# Designing a nanobody against a DUF6922 domain-containing protein

Target, from the Patescibacteria group: MLPASLRPLFWSYEFEKLNLEKDGPLIIRQVINYGRWEDWKWLLKNYGRGKVKKTIQATPASGFRPQALKLITLLLGAAEPKYASRSTR

Starting binder, numbered sequentially along its chain: QVQLVESGGGLVQAGGSLRLSCTASGYTISNYIVAWYRQAPGKERELVAAILDDGFTAYADSVKGRFTISRDNTKNTVSLQMDSLKPEDTAVYYCNAFRFGRGPEGEYNFWGQGTQVTVSS

Here is the predicted structure of the unmutated complex.
Amino acid sequence: MLPASLRPLFWSYEFEKLNLEKDGPLIIRQVINYGRWEDWKWLLKNYGRGKVKKTIQATPASGFRPQALKLITLLLGAAEPKYASRSTR
Amino acid sequence: QVQLVESGGGLVQAGGSLRLSCTASGYTISNYIVAWYRQAPGKERELVAAILDDGFTAYADSVKGRFTISRDNTKNTVSLQMDSLKPEDTAVYYCNAFRFGRGPEGEYNFWGQGTQVTVSS
Repeated sequence: MLPASLRPLFWSYEFEKLNLEKDGPLIIRQVINYGRWEDWKWLLKNYGRGKVKKTIQATPASGFRPQALKLITLLLGAAEPKYASRSTR
Repeated sequence: QVQLVESGGGLVQAGGSLRLSCTASGYTISNYIVAWYRQAPGKERELVAAILDDGFTAYADSVKGRFTISRDNTKNTVSLQMDSLKPEDTAVYYCNAFRFGRGPEGEYNFWGQGTQVTVSS
């Protein structure tokens, strides 16, 4: 069940029926596009950086507000593991 | 009037340092995300560093370890310390202060006019 504090981000949905697992891609998109930093912190804790990153990669860029996408991408890069890059492509 | 003003740009040799400053007037930026973007000729504007309203910082991989963003709320200023500068850092640097409105309402989004940084080899 989503924290009640997130209700303003889901104005066009039936908030009480949102499911954290089933509706994960929708919740991630809405929080990125319309949330503040505190909402983004919750998002990253609840889903993990990996799942958020995968969802962004699976969503067309047009599904995000451009500044929100740039910032969340920067934040995800700051927290990525320090493993050496394996790709040359 | 609400304004952001950048300063500190200029010409510097590779390996050198510059400190950019971004000062807000007409409002306080303590509750804003403040970011530095840069745009080289013929390229898209790219986000290089951000400092969040709680002080958390993030950097693009291309500048990580060389650039440091910091905030001084008593002076209503955000700074970008740029060390170990490379010719590829040459660009116009823009300060941005923004705050998402929660939900569908508008955002507050202010841009400076930019300051040129030129790094010669």

All structures and outcomes here are computed predictions, not laboratory measurements.

## Variant 1

Problem: Were the binder to carry A58I + R102P, how would it fare against the starting baseline?

Solution: Likely far worse, so the baseline stays. In CDR2, I58 keeps alanine's contacts with target L74 and L75. In CDR3, proline gives up arginine's salt bridge to target D39, hydrogen bond to the S5 backbone and packing on R36, a plausible cause.

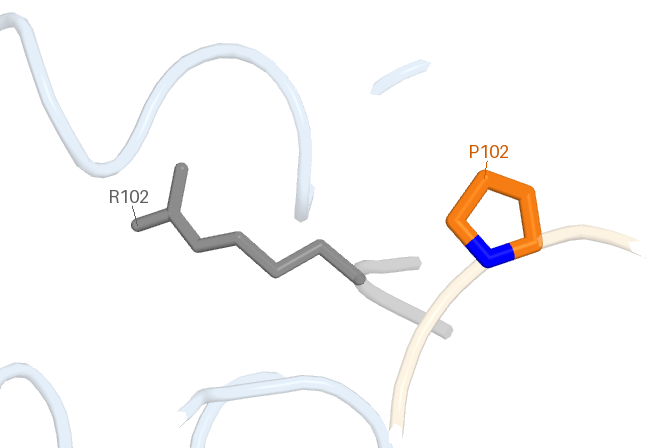
R102P, with the old binder overlaid on the new pose and no target residue near enough to draw (throughout: old side chain gray, new orange, target blue). Dashes in these pictures mark polar contacts in a single prediction; the discussion ignores those that don't recur across predictions.

## Variant 2

Problem: If L52F + E105D were made, would binding suffer?

Solution: No, predicted binding improves, making this the baseline. In CDR2, F52 keeps target W37 and trades L75 for W40, suggesting that an aromatic ring suits these tryptophans. CDR3 position 105 has no steady contact either way.

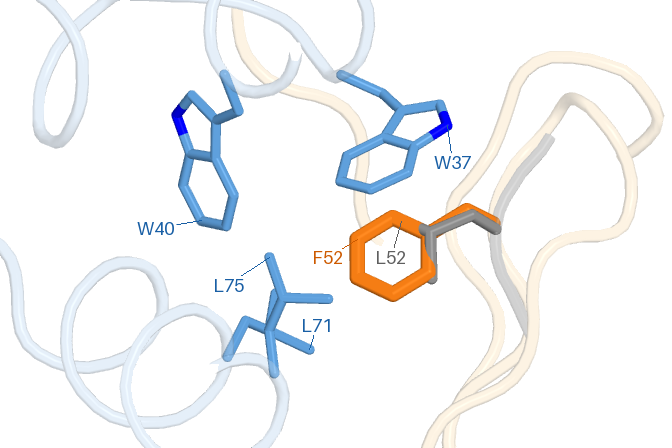
L52F with target W37, W40, L71 and L75.

## Variant 3

Problem: Assess whether F56L + N109D damages binding.

Solution: It does, in the prediction. The smaller L56 in CDR2 keeps target W37 but loses L75. D109 in CDR3 preserves a hydrogen bond to target Q67, while binder N96 and G103 lose theirs to Q67 and Y34, which may contribute.

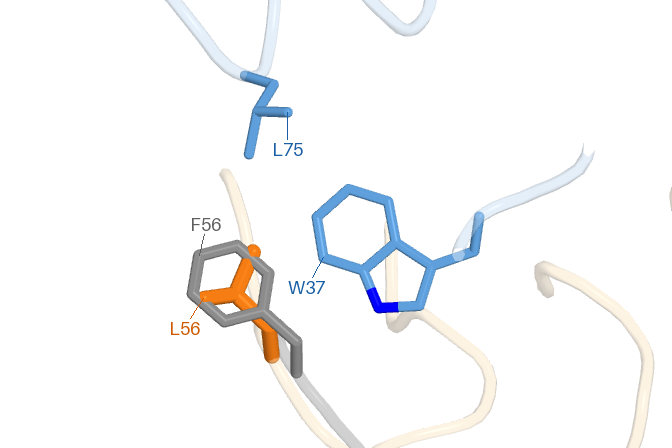
F56L with target W37 and L75.

## Variant 4

Problem: How would D54S + N96K change the interaction?

Solution: It is predicted to weaken greatly, leaving no reliable pose. In the baseline, binder D54 hydrogen-bonds to target W37 and pairs with K41, while N96 hydrogen-bonds to Q67. Serine cannot form a salt bridge and lysine adds length and charge, so either could be responsible.

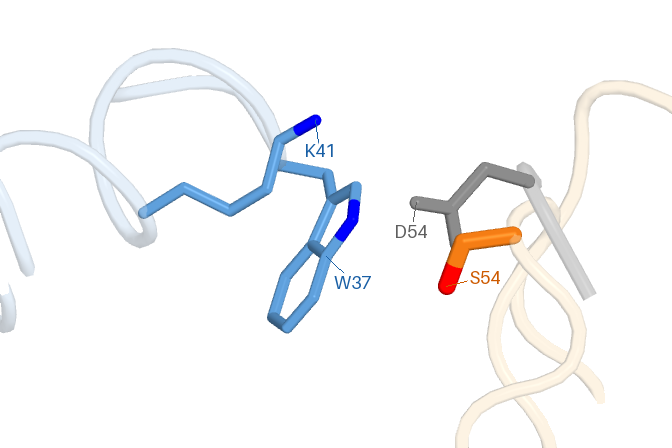
D54S with target W37 and K41.

## Variant 5

Problem: Does F52W + D53M bind better or worse than the baseline?

Solution: Neither; predicted binding is similar, and the baseline stays. Binder W52 keeps target W37 and exchanges W40 for L71 and L75. M53 removes a negative charge near target E38 but only grazes W37, so gains and losses may cancel.

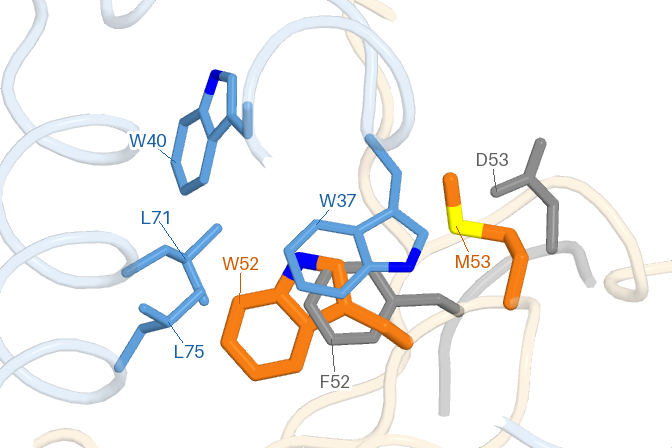
F52W + D53M with target W37, W40, L71 and L75.

## Variant 6

Problem: Were the binder to carry N96L + R102G, how would it fare?

Solution: Likely worse than the baseline. Binder L96 rests against target Q67 but cannot hydrogen-bond through its side chain. G102 loses arginine's links to target S5, R36 and D39. Both changes remove polar pairings, which may explain the drop.

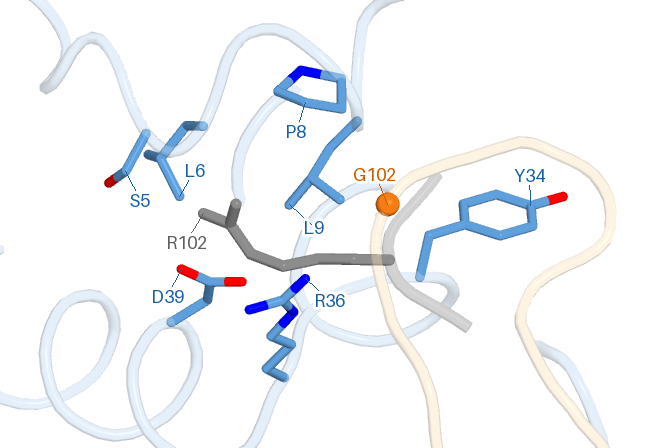
R102G with target S5, L6, P8, L9, Y34, R36 and D39.

## Variant 7

Problem: If R102Y + N109Y were made, would binding suffer?

Solution: Yes, it is predicted to suffer. Binder Y102 packs against target P8, L9 and R36 and hydrogen-bonds to D39, but lacks the charge for a salt bridge. Y109 loses its hydrogen bond to target Q67, and two CDR3 backbone bonds also disappear.

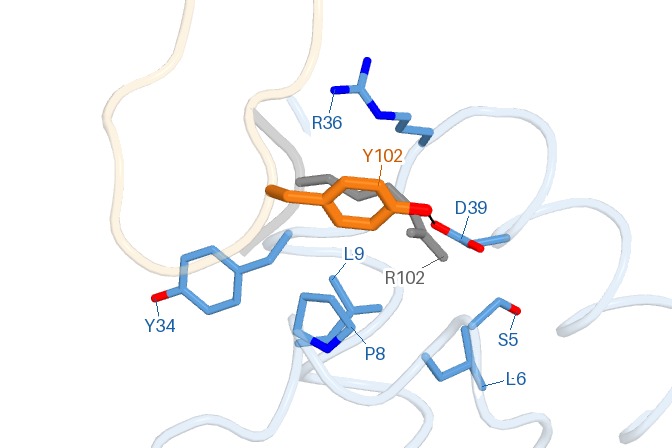
R102Y with target S5, L6, P8, L9, Y34, R36 and D39.

## Variant 8

Problem: Assess whether Y59I + G101V damages binding.

Solution: It doesn't; predicted binding is stable, and the baseline stays. CDR2 position 59 only brushes target L74 before and after, and V101 in CDR3 just reaches target Y34. Such marginal contacts probably matter little.

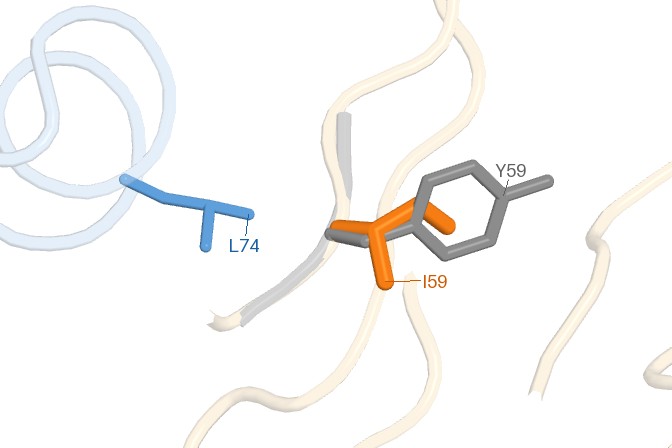
Y59I with target L74.

## Variant 9

Problem: How would Y32F + F98V change the interaction?

Solution: It is predicted to strengthen, giving a new baseline. CDR1 position 32 has no steady contact either way. In CDR3, the smaller V98 keeps target Q67 and releases L71, which binder F100 picks up, while R99 settles against target R36. The loop may simply fit better.

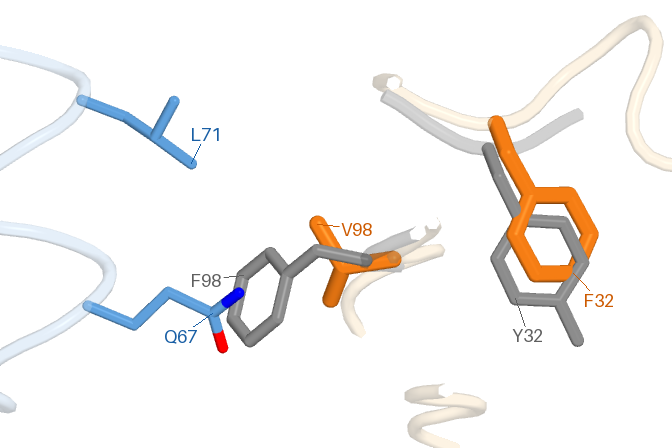
Y32F + F98V with target Q67 and L71.

## Variant 10

Problem: Does R99A + R102F bind better or worse than the baseline?

Solution: Worse; predicted binding drops. Binder A99 removes a like charge near target R36, but also the packing there. F102 lies against target P8, L9 and R36 without bonding to S5 or D39, suggesting that bulk cannot replace arginine's polar tip.

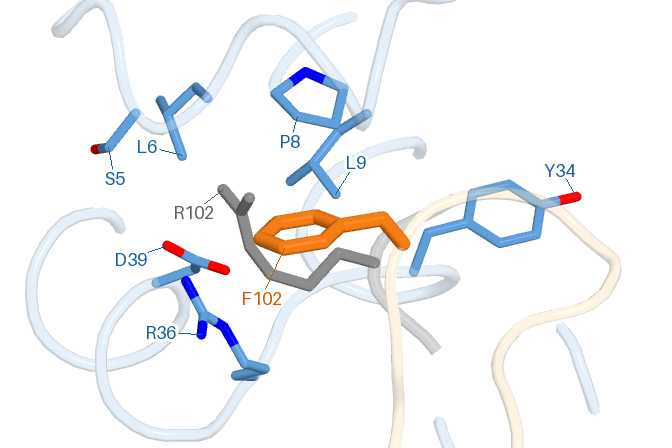
R102F with target S5, L6, P8, L9, Y34, R36 and D39.

## Variant 11

Problem: Were the binder to carry D54W + A58M, how would it fare?

Solution: Likely far worse, with no trustworthy pose to inspect. Tryptophan removes the binder's acidic partner for target K41, and methionine may crowd target L74 and L75, where alanine fits. Their effects cannot be separated.

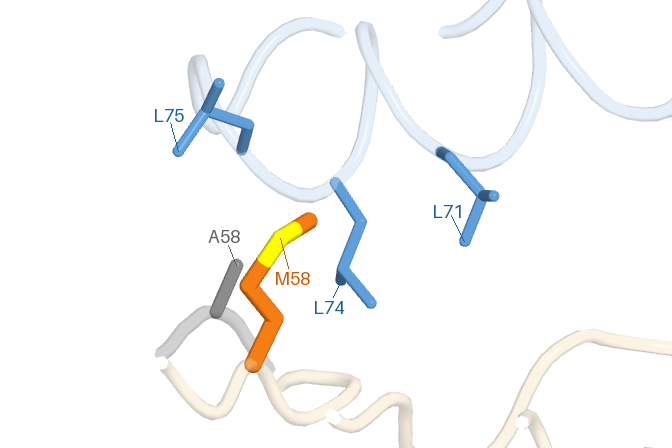
A58M with target L71, L74 and L75.

## Variant 12

Problem: If N96I + G103D were made, would binding suffer?

Solution: Yes, predicted binding falls sharply. Binder I96 loses the hydrogen bond to target Q67, and D103 loses glycine's backbone bond to target Y34. New bonds elsewhere do not compensate; the loop may need glycine's flexibility.

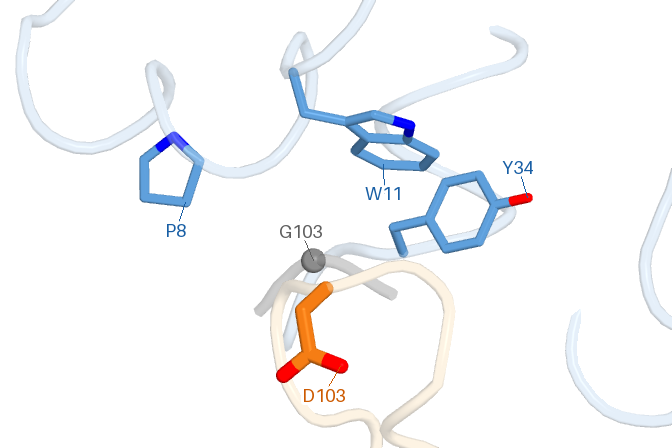
G103D with target P8, W11 and Y34.

## Variant 13

Problem: Assess whether Y59V + G101P damages binding.

Solution: It doesn't; predicted binding holds, and the baseline stays. Both binder positions remain peripheral, 59 near target L74 and 101 near Y34 and R36. The backbone bond to target Y34 passes from binder G103 to R102, apparently an even exchange.

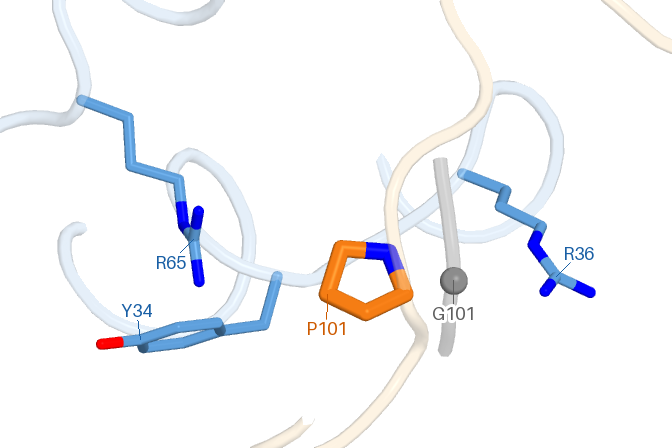
G101P with target Y34, R36 and R65.

## Variant 14

Problem: How would F56I + F100G change the interaction?

Solution: It is predicted to strengthen, and this becomes the baseline. Binder I56 still packs against target W37. G100 surrenders packing on target W40, Q67, A68 and L71 and a backbone bond to R36. However, binder I33 now reaches target W40, framework Y37 reaches K70, and G101 takes over the backbone bond to Y34. Removing the ring may let the binder reseat.

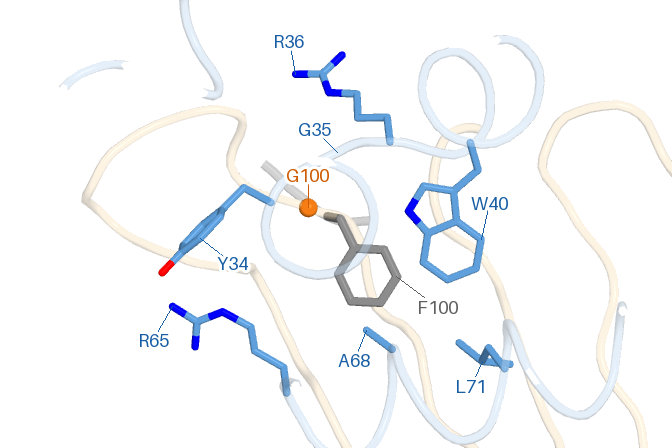
F100G with target Y34, G35, R36, W40, R65, A68 and L71.

## Variant 15

Problem: Does G103Y + G106Q bind better or worse than the baseline?

Solution: Worse, according to the prediction. Binder Y103 gains packing on target P8 and W11, while Q106 makes no steady contact. Binder I33 loses target W40, and G101 and R102 lose bonds to Y34 and S5, so replacing these glycines may distort CDR3.

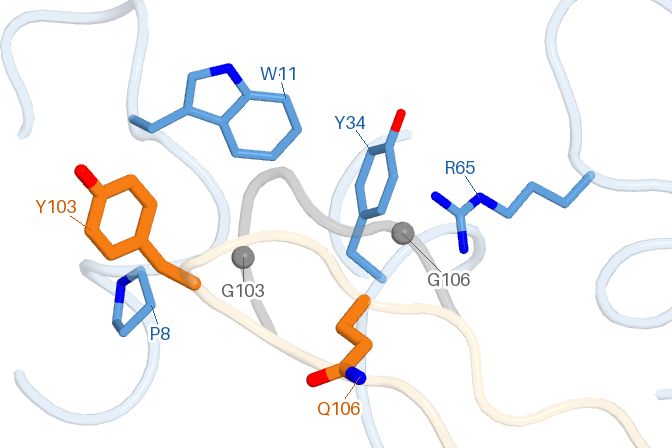
G103Y + G106Q with target P8, W11, Y34 and R65.

## Variant 16

Problem: Were the binder to carry R99D + E107D, how would it fare?

Solution: Likely far worse. In CDR3, D99 and D107 replace packing on target R36 and R65 with salt bridges. Yet binder I33, Y37 and G101 lose their contacts with target W40, K70 and Y34. The short acids may pull the binder out of position.

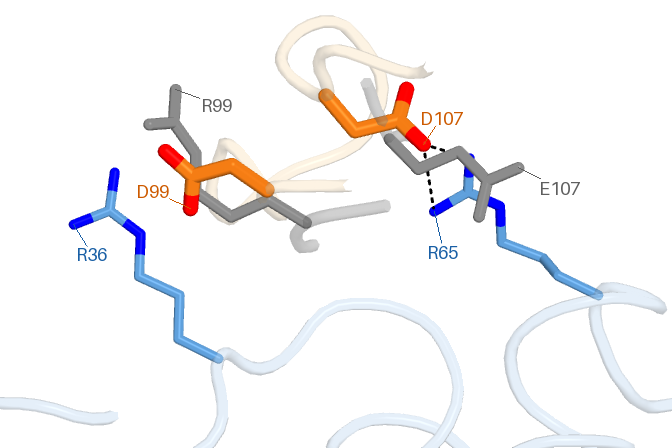
R99D + E107D with target R36 and R65.

## Variant 17

Problem: If F32G + D53S were made, would binding suffer?

Solution: Yes, it is expected to suffer. Binder S53 only skims target W37, where aspartate packs, and binder I33 and Y37 lose target W40 and K70. Position 32 has no steady contact, though glycine might loosen CDR1.

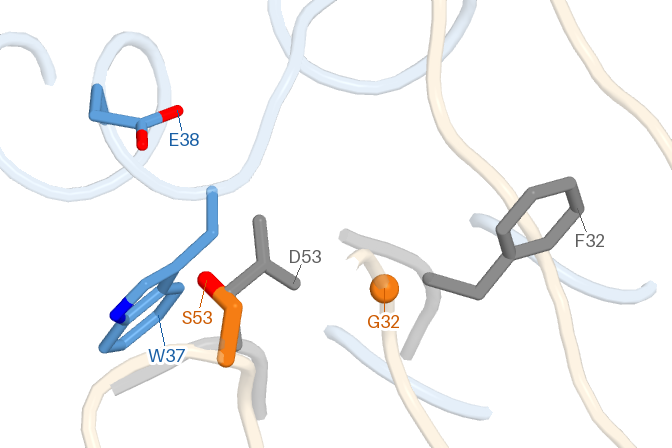
F32G + D53S with target W37 and E38.

## What this target wants

Variant 14 is the best overall, carrying Y32F + L52F + F56I + F98V + F100G + E105D. It has a confidently modelled interface and is predicted to bind far better than the start.

Final sequence: QVQLVESGGGLVQAGGSLRLSCTASGYTISNFIVAWYRQAPGKERELVAAIFDDGITAYADSVKGRFTISRDNTKNTVSLQMDSLKPEDTAVYYCNAVRGGRGPDGEYNFWGQGTQVTVSS

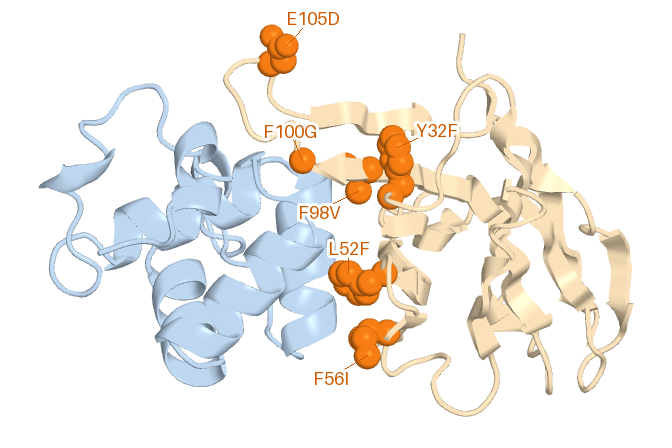
The final complex, target pale blue and binder pale orange, with changed side chains as orange spheres.

Because changes come in pairs, preferences at single positions are inferences. The predictions favor covering target W37, W40, L71, L74 and L75 with hydrophobic binder residues: I33, L47, an aromatic at 52, I56 and a small A58. They also favor opposite charges at two sites, binder D54 against target K41 and binder R102 against target D39.

In CDR3, they favor small residues at 98 and 100, glycine at 103, long side chains at 99 and 107 against target R36 and R65, and asparagines at 96 and 109 near target Q67. Binder positions 59 and 101 appear tolerant. The predictions argue against replacing D54 or R102, enlarging A58 or G103, and adding salt bridges at the expense of the surrounding fit.